The target was a bacterial anti-sigma factor antagonist: MMFSKTVEGDAIRIEISGQLDSMTAPELRPSFEALLQENPKRIVLDLSGLRLIDSSGVGAIVSLFKQVRAAGGAFEVVGVQGQPRSIFQVLRLDRVFNIA

The starting antibody Fv, numbered sequentially along each chain, was: VH: DVQLQESGPSLVKPSQTLSLTCSVTGDSVTSDYWSWIRKFPGNRLEYMGYVSKSGSTYYNPSLKSRISITRDTSKNQYYLDLNSVTTEDTATYYCANFDLDYWGQGTLVTVSA VL: DIVLTQSPATLSVTPGNSVSLSCRASQSVLISLHWYQQKSHESPRLLIKYASERESGIPSRFRGRGRGTRFRLSINSVETEDFGMYFCQQAFTRLFTFGGGTKLEIK

Backbone model:
């Protein structure tokens, strides 16, 4: 699992790749906490490199989404494909995250 | 189109290392995750592990560090090494991509004294 | 590990009749369940991905359904080319696992 952060204009782009599951989701917690301390105006979560996600991974992303939105920020998910796309569709999160 | 081809010995003695090569054509070995799967006599399939786009690996815990998956980007190949084999490692070995929609033809490896 | 149990182990059918194959998972895999066909001396061929999505080039007589722990593969009007082994595979967890297979044979 790899995490990267890039400032792109008025947005912060977050990339997560590999596998996001109960073994790796806890590794994101410090990074997500640091990101939230910045009080970001807009987050673009790029999941184009994500190959597998489970319920723990979904929970981490949903938690971040809720906290960004509660602080008044915008949040979108891009690039999701394969197994993660099917999971988001089954859980009806594709509309919530504005996934095409 | 992606094509995968296994190569290596068909007979390996117990306690030796089983070494196989997968040649990839139609895609770069750095553009996807690449898998090894084996099929035992009696039709049981076992996922063995993968090498990722970055070169990191995942291995089936049942293989308990006997397994190594590596790659050579200049040859567009990736490899399976399985150490300390026994007759229970007799199987048909397949290379495949991560999504398991492209498979090699398979190669039978017999472990016998 | 997620255990996939396929039933029946063998299914004998006269060409032209329809069949249904079962795959049961030991815990929920949502829809991350795939079906493969393997004929003698061939590699596995992906038929259905994500429980119900036919792979490109797969005849419409193959249909998958299910969610969670119970999945079925249906073949309407079995053709002689359909005989062989059928496997389910889960891709919900990091360690992919396969069912034990169902052999489809001529009656």

Every structure and binding outcome described here was computed, and none was measured.

## Light-chain Thr93→Met

Light-chain Thr93→Met, in CDR-L3, ranked far lower than the starting sequence. Threonine had only grazed Leu52 in a target loop, and with methionine no reliable complex was predicted. The longer side chain may not have fitted at this edge of the interface.

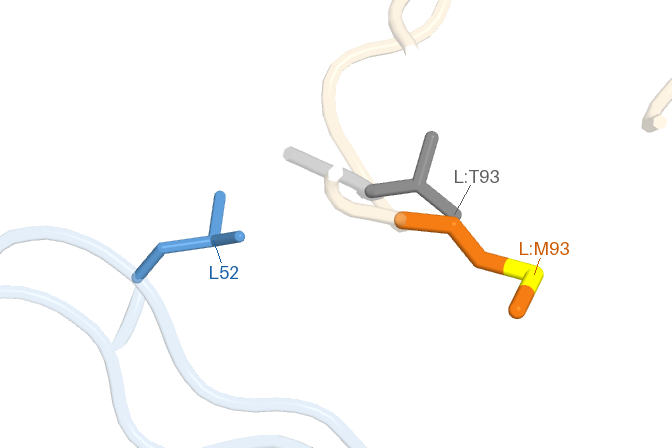
Light-chain Thr93→Met beside target Leu52, with the old side chain in gray, the new one in orange and target residues in blue. These views use one predicted model apiece and draw its polar contacts as dashes; the text goes by what most predictions agree on, which may be fewer bonds.

## Light-chain Phe96→Trp

Light-chain Phe96→Trp brought a large predicted loss. This CDR-L3 phenylalanine had also lain just within reach of target Leu52. Tryptophan left the binding mode uncertain, perhaps because its larger ring system crowded the site.

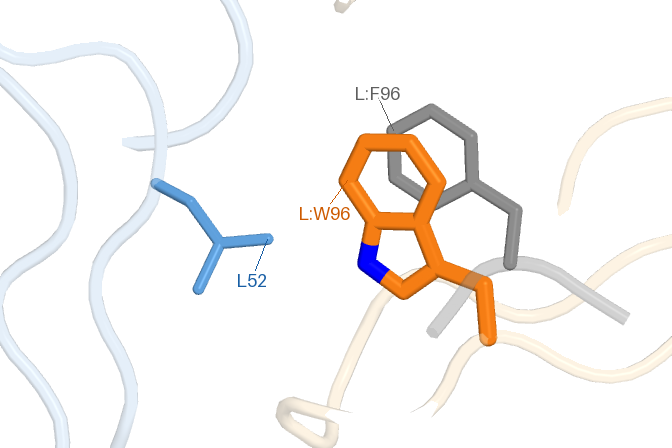
Light-chain Phe96→Trp with target Leu52.

## Light-chain Leu30→Ile and Leu95→Asn

Together, light-chain Leu30→Ile and Leu95→Asn ranked worse than the parent sequence. In CDR-L1, isoleucine kept leucine's contact with target Ile87 and added Val90, while heavy-chain Phe98 reached target Leu52. Position 95 in CDR-L3 had no consistent target contact either way. The added packing did not explain the loss, and neither mutation could be blamed alone.

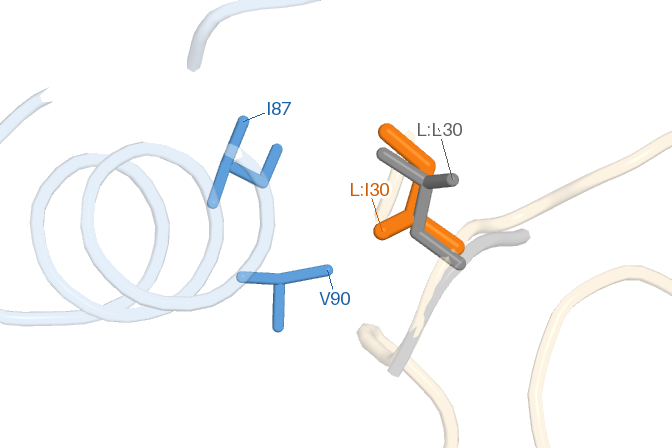
Light-chain Leu30→Ile with target Ile87 and Val90.

## Heavy-chain Tyr33→Asp and light-chain Leu30→Lys

The variant combining heavy-chain Tyr33→Asp with light-chain Leu30→Lys ranked lower. Tyr33 in CDR-H1 had rested against target Arg51, and Leu30 against the helical Ile87. With charges in both places, the complex could not be modelled confidently. Losing either packing surface could have been responsible.

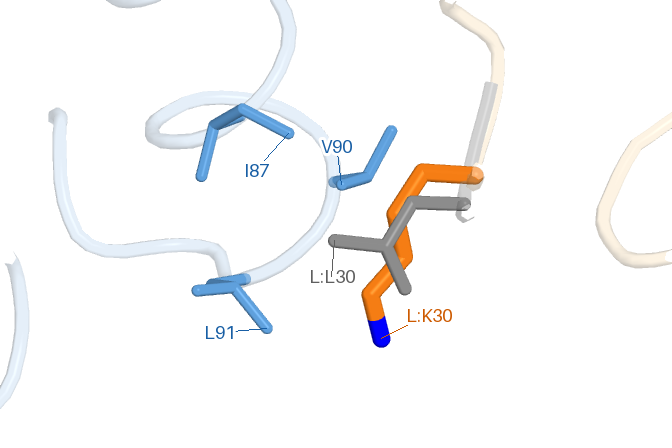
Light-chain Leu30→Lys with target Ile87, Val90 and Leu91.

## Heavy-chain Phe98→Tyr

Heavy-chain Phe98→Tyr, in CDR-H3, was a predicted loss. Phenylalanine had lain against target Arg51, and the tyrosine variant had no dependable placement on the target. The only addition was a hydroxyl, which may have been awkward to accommodate in this sequence.

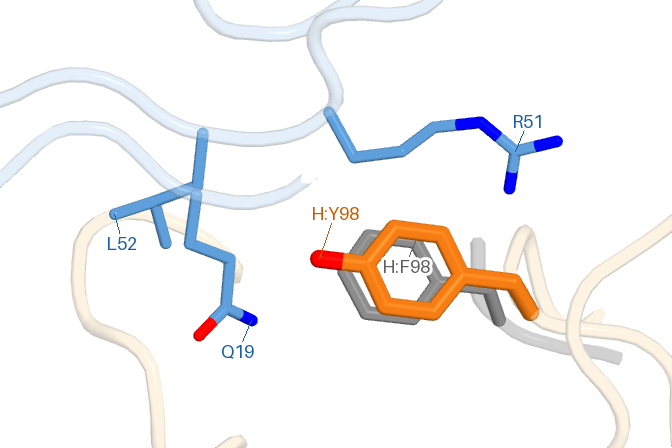
Heavy-chain Phe98→Tyr with target Gln19, Arg51 and Leu52.

## Light-chain Thr93→Ile

With light-chain Thr93→Ile, the design ranked much worse. Threonine's faint contact with target Leu52 again gave way to an uncertain complex. Isoleucine preserves threonine's branching, so this result and the methionine one suggested that small size or the hydroxyl mattered here.

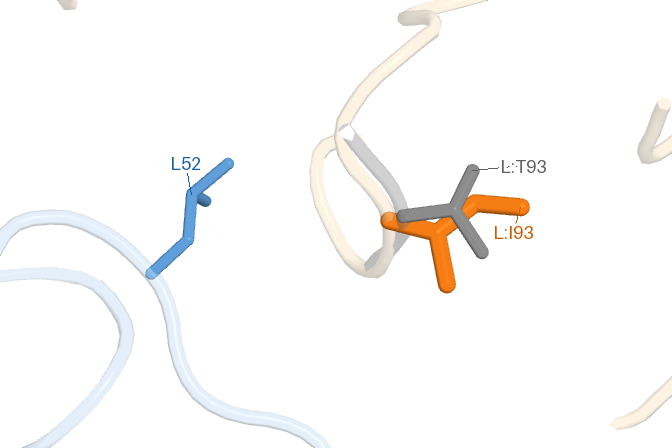
Light-chain Thr93→Ile with target Leu52.

## Light-chain Ser32→Ala and Phe92→Leu

Light-chain Ser32→Ala and Phe92→Leu jointly gave a predicted gain, and this variant became the parent sequence. In CDR-L1, Ser32 had brushed target Gln83, Ser86 and Ile87, whereas alanine brushed only Gln83. In CDR-L3, leucine kept phenylalanine's packing against target Asp54 but gave up Ile87.

Heavy-chain Phe98 and light-chain Phe96 both settled against target Leu52, while light-chain Arg94 stopped packing against target Gln19. The smaller side chains may have let the rings close around Leu52, though the two mutations' effects were not separated.

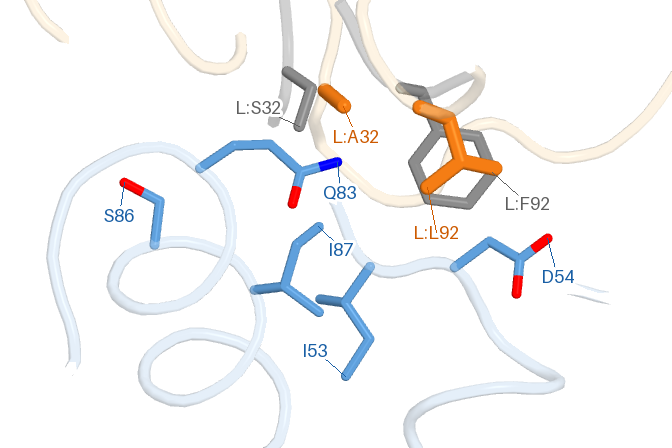
Light-chain Phe92→Leu and Ser32→Ala with target Ile53, Asp54, Gln83, Ser86 and Ile87.

## Heavy-chain Tyr33→Ser

Heavy-chain Tyr33→Ser ranked far below the new parent sequence. The ring that had lain against target Arg51 was gone, and no convincing complex emerged. An aromatic face suits arginine's flat, charged head, and serine probably could not replace that support.

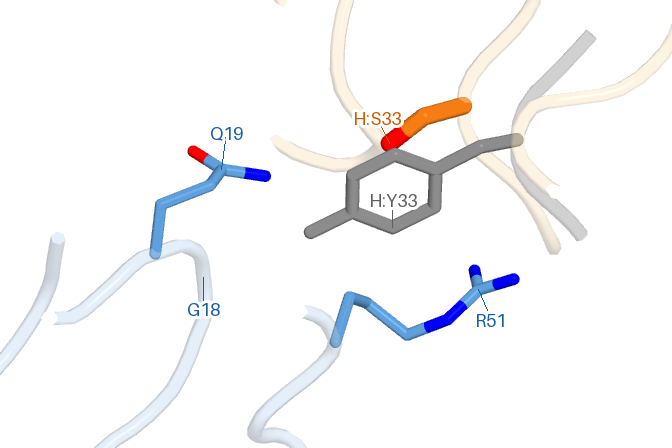
Heavy-chain Tyr33→Ser with target Gly18, Gln19 and Arg51.

## Heavy-chain Phe98→Tyr in the updated sequence

This time, heavy-chain Phe98→Tyr left the ranking about level, and it was not kept. Tyrosine held on to target Arg51 but lost Leu52. Light-chain Phe96 also lost its packing with Leu52, as did light-chain Leu92 with target Asp54. The hydroxyl's cost apparently depended on the surrounding sequence, and the Leu52 contacts alone did not decide the ranking.

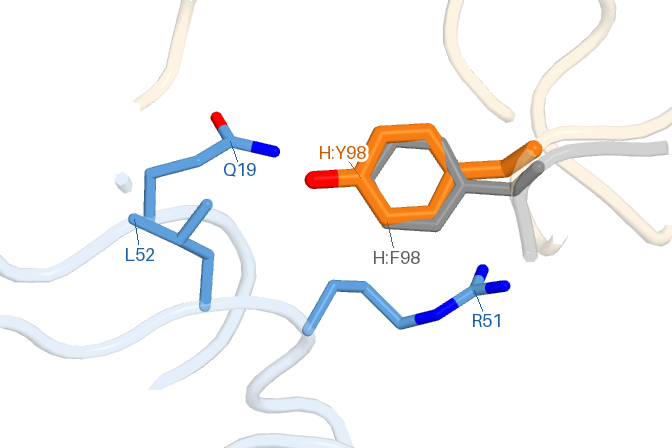
Heavy-chain Phe98→Tyr with target Gln19, Arg51 and Leu52.

## Heavy-chain Ser52→Asp

Heavy-chain Ser52→Asp, in CDR-H2, ranked higher and was carried forward. Neither side chain touched the target consistently. Light-chain Arg94 regained its packing with target Gln19 but lost a salt bridge to Asp21, and heavy-chain Tyr50 lost a hydrogen bond to Gln19. These changes did not explain the gain. Longer-range attraction to target Arg51 was one untested possibility.

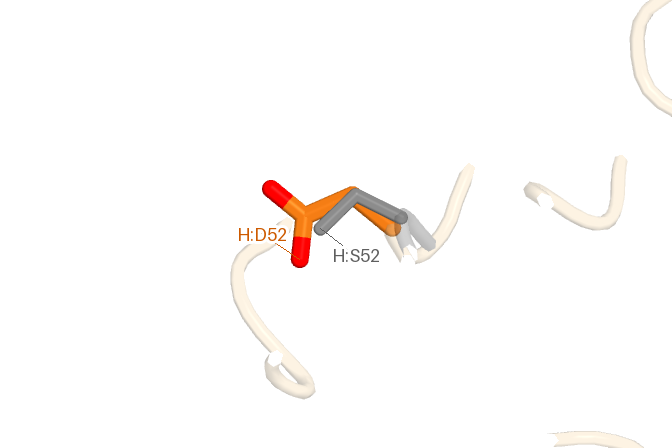
Heavy-chain Ser52→Asp, with no target residue near enough to be drawn.

## Light-chain Ala91→Ser

A predicted loss followed light-chain Ala91→Ser in CDR-L3. Both residues hydrogen-bonded to target Gln83 through their backbone, so the contacts offered no explanation. The hydroxyl may have added bulk and polarity without finding a partner.

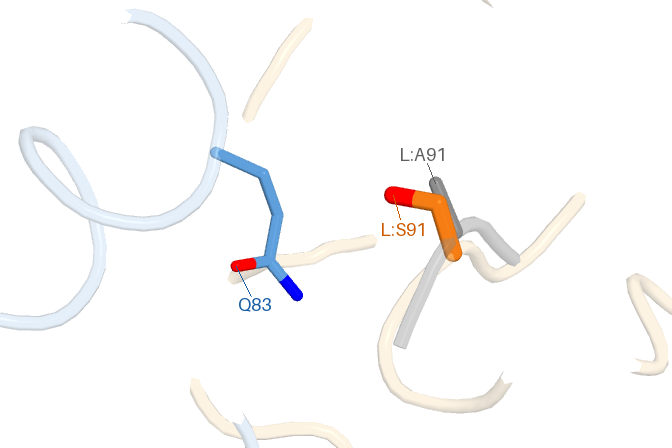
Light-chain Ala91→Ser with target Gln83.

## Light-chain Ile31→Val

Light-chain Ile31→Val ranked better and joined the parent sequence. The shorter CDR-L1 side chain still packed against Ser86 and Val90 on the target helix, and light-chain Arg94 gained contact with target Leu52. Trimming one carbon may have allowed a closer fit while preserving the hydrophobic surface.

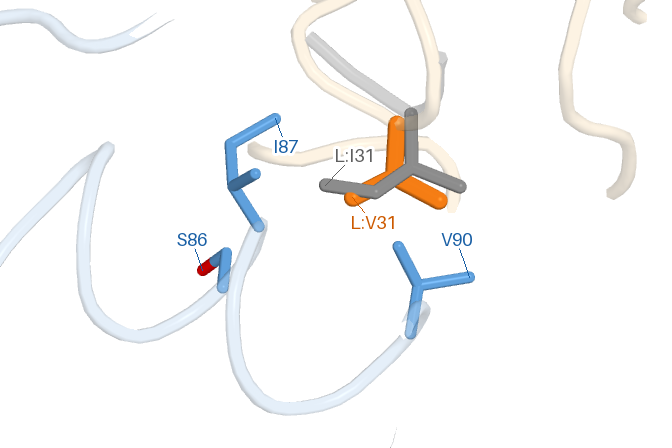
Light-chain Ile31→Val with target Ser86, Ile87 and Val90.

## Light-chain Ala32→Ser

The reversion light-chain Ala32→Ser ranked much like the parent sequence, so alanine stayed. Alanine had lightly touched target Gln83 and Ile87, while serine hydrogen-bonded to Gln83. That bond may only have repaid the cost of taking the hydroxyl out of water. The tie also hinted that Phe92→Leu had driven the earlier joint gain, although the background had since changed.

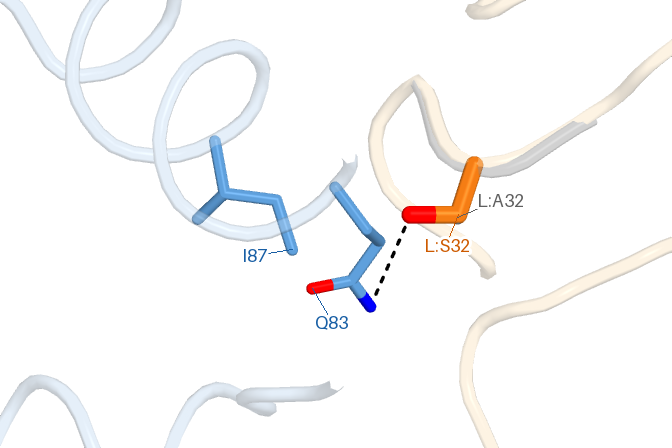
Light-chain Ala32→Ser with target Gln83 and Ile87.

## Light-chain Arg94→Tyr

Light-chain Arg94→Tyr, in CDR-L3, produced a steep predicted loss. Arginine had packed against target Gln19 and Leu52, and tyrosine kept only Gln19. Light-chain Tyr50 also slipped off target Gly82.

New hydrogen bonds ran from heavy-chain Tyr50 to target Gln19 and from the light-chain Leu92 backbone to target Gln83, and light-chain Thr93 met target Asp54. These evidently did not compensate. A broad, rigid ring may have fitted poorly between the target loops.

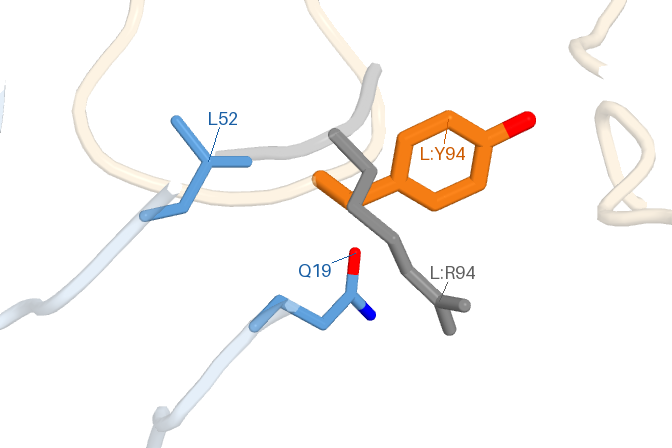
Light-chain Arg94→Tyr with target Gln19 and Leu52.

## Light-chain Ala32→Val

The light-chain Ala32→Val variant ranked lower. Valine packed against target Gln83 and Ile87, which alanine had only skimmed. Hydrogen bonds appeared from heavy-chain Tyr50 to target Gln19 and from the light-chain Leu92 backbone to Gln83, and light-chain Arg94 recovered its salt bridge to target Asp21.

However, heavy-chain Phe98 and light-chain Arg94 lost their packing with target Leu52, and Leu92 lost target Asp54. Valine may have acted as a wedge where alanine and serine both fitted.

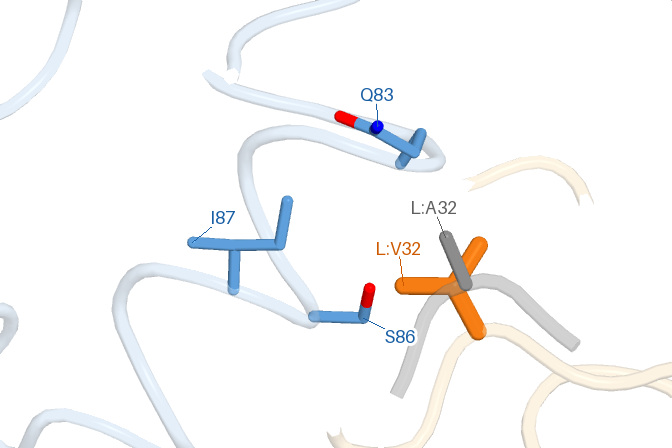
Light-chain Ala32→Val with target Gln83, Ser86 and Ile87.

## Heavy-chain Phe98→Val and light-chain Leu30→Ser

Pairing heavy-chain Phe98→Val with light-chain Leu30→Ser ranked far worse. Phe98 had covered target Arg51 and Leu52, and Leu30 had covered target Ile87. With both shortened, the predicted arrangement was unreliable. Lost hydrophobic packing was a likely cause, but it could not be assigned to one site.

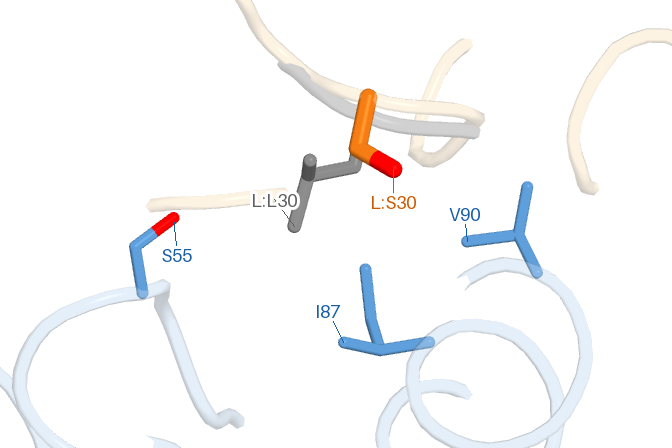
Light-chain Leu30→Ser, with the variant overlaid on the earlier design's pose, beside target Ser55, Ile87 and Val90.

## Light-chain Arg94→Ile

Light-chain Arg94→Ile made little difference to the ranking, and arginine was retained. Isoleucine only grazed target Gln19 and Leu52, where arginine had packed. As with Arg94→Tyr, heavy-chain Tyr50 bonded to Gln19, the light-chain Leu92 backbone bonded to target Gln83, and light-chain Tyr50 left target Gly82. Those shared shifts therefore seemed unlikely to explain tyrosine's large loss, and positive charge appeared dispensable here.

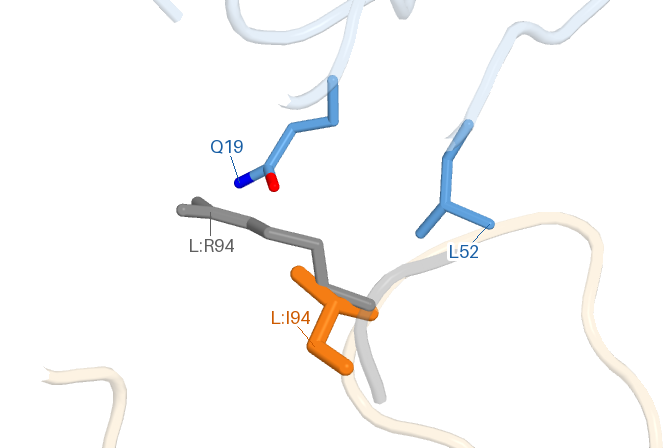
Light-chain Arg94→Ile with target Gln19 and Leu52.

## Light-chain Tyr50→Phe

After light-chain Tyr50→Phe, in CDR-L2, the ranking was essentially unchanged, and the parent sequence stood. Phenylalanine kept the packing against target Gly82, Gln83 and Ser86 but could not make tyrosine's hydrogen bond to the Gln83 backbone. The ring seemed to matter more than its hydroxyl.

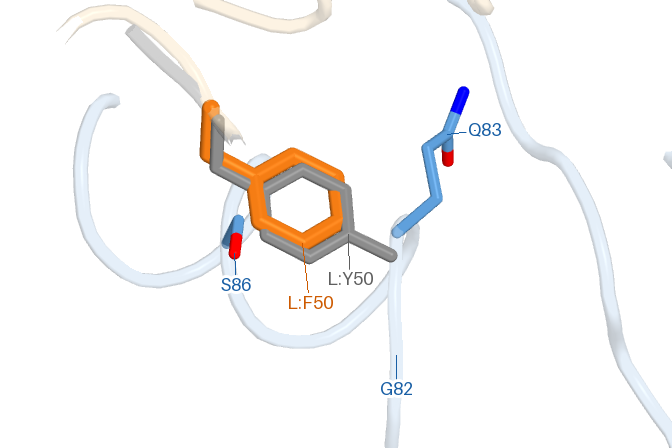
Light-chain Tyr50→Phe with target Gly82, Gln83 and Ser86.

## The resulting design

The best design carried heavy-chain Ser52→Asp and light-chain Ile31→Val, Ser32→Ala and Phe92→Leu. It ranked far higher than the starting sequence, and its interface was predicted with confidence.

Its sequence was: VH: DVQLQESGPSLVKPSQTLSLTCSVTGDSVTSDYWSWIRKFPGNRLEYMGYVDKSGSTYYNPSLKSRISITRDTSKNQYYLDLNSVTTEDTATYYCANFDLDYWGQGTLVTVSA VL: DIVLTQSPATLSVTPGNSVSLSCRASQSVLVALHWYQQKSHESPRLLIKYASERESGIPSRFRGRGRGTRFRLSINSVETEDFGMYFCQQALTRLFTFGGGTKLEIK

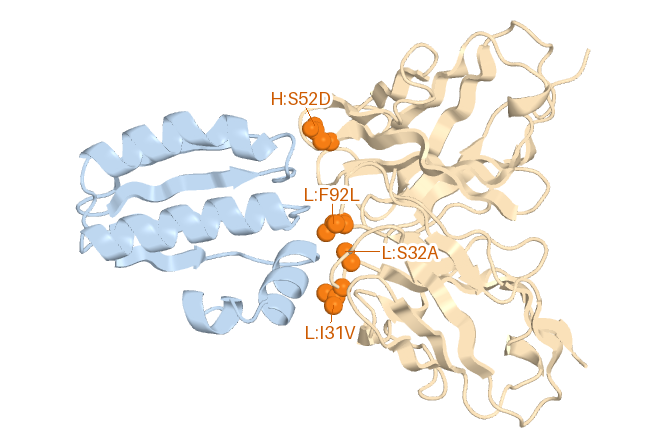
The whole final complex, with the target in pale blue, the binder in pale orange and side chains that differ from the start as orange spheres.

## What the target wants from a binder

At target Arg51, the predictions favored aromatic rings flanked by acids. Heavy-chain Tyr33 and Phe98 supplied the packing, while heavy-chain Asp32 and Asp99, which were never varied, formed salt bridges. Neighboring target Leu52 was covered by heavy-chain Phe98 and light-chain Phe96 and Arg94. The last also met target Gln19, though isoleucine ranked about as well there. Light-chain Leu92 lay against target Asp54.

Along the target helix from Gln83 to Val90, the predictions favored modestly sized, mostly nonpolar side chains. Light-chain Leu30 met Ile87 and light-chain Val31 met Ser86 and Val90, with light-chain framework Arg67 also against Val90. Light-chain position 32 suited alanine or serine, and position 91 suited alanine, whose backbone bonded to target Gln83. Either tyrosine or phenylalanine served at light-chain position 50, over target Gly82, Gln83 and Ser86.

The predictions disfavored extra bulk at light-chain positions 32, 91, 93 and 96, tyrosine at light-chain position 94, and removal of the heavy-chain Tyr33 ring. Variants that replaced light-chain Leu30 also ranked lower, though each carried a second mutation. Overall, the predicted gains came from trimming side chains and from an aspartate just outside the interface, while added hydrogen bonds or packing did not reliably raise the ranking.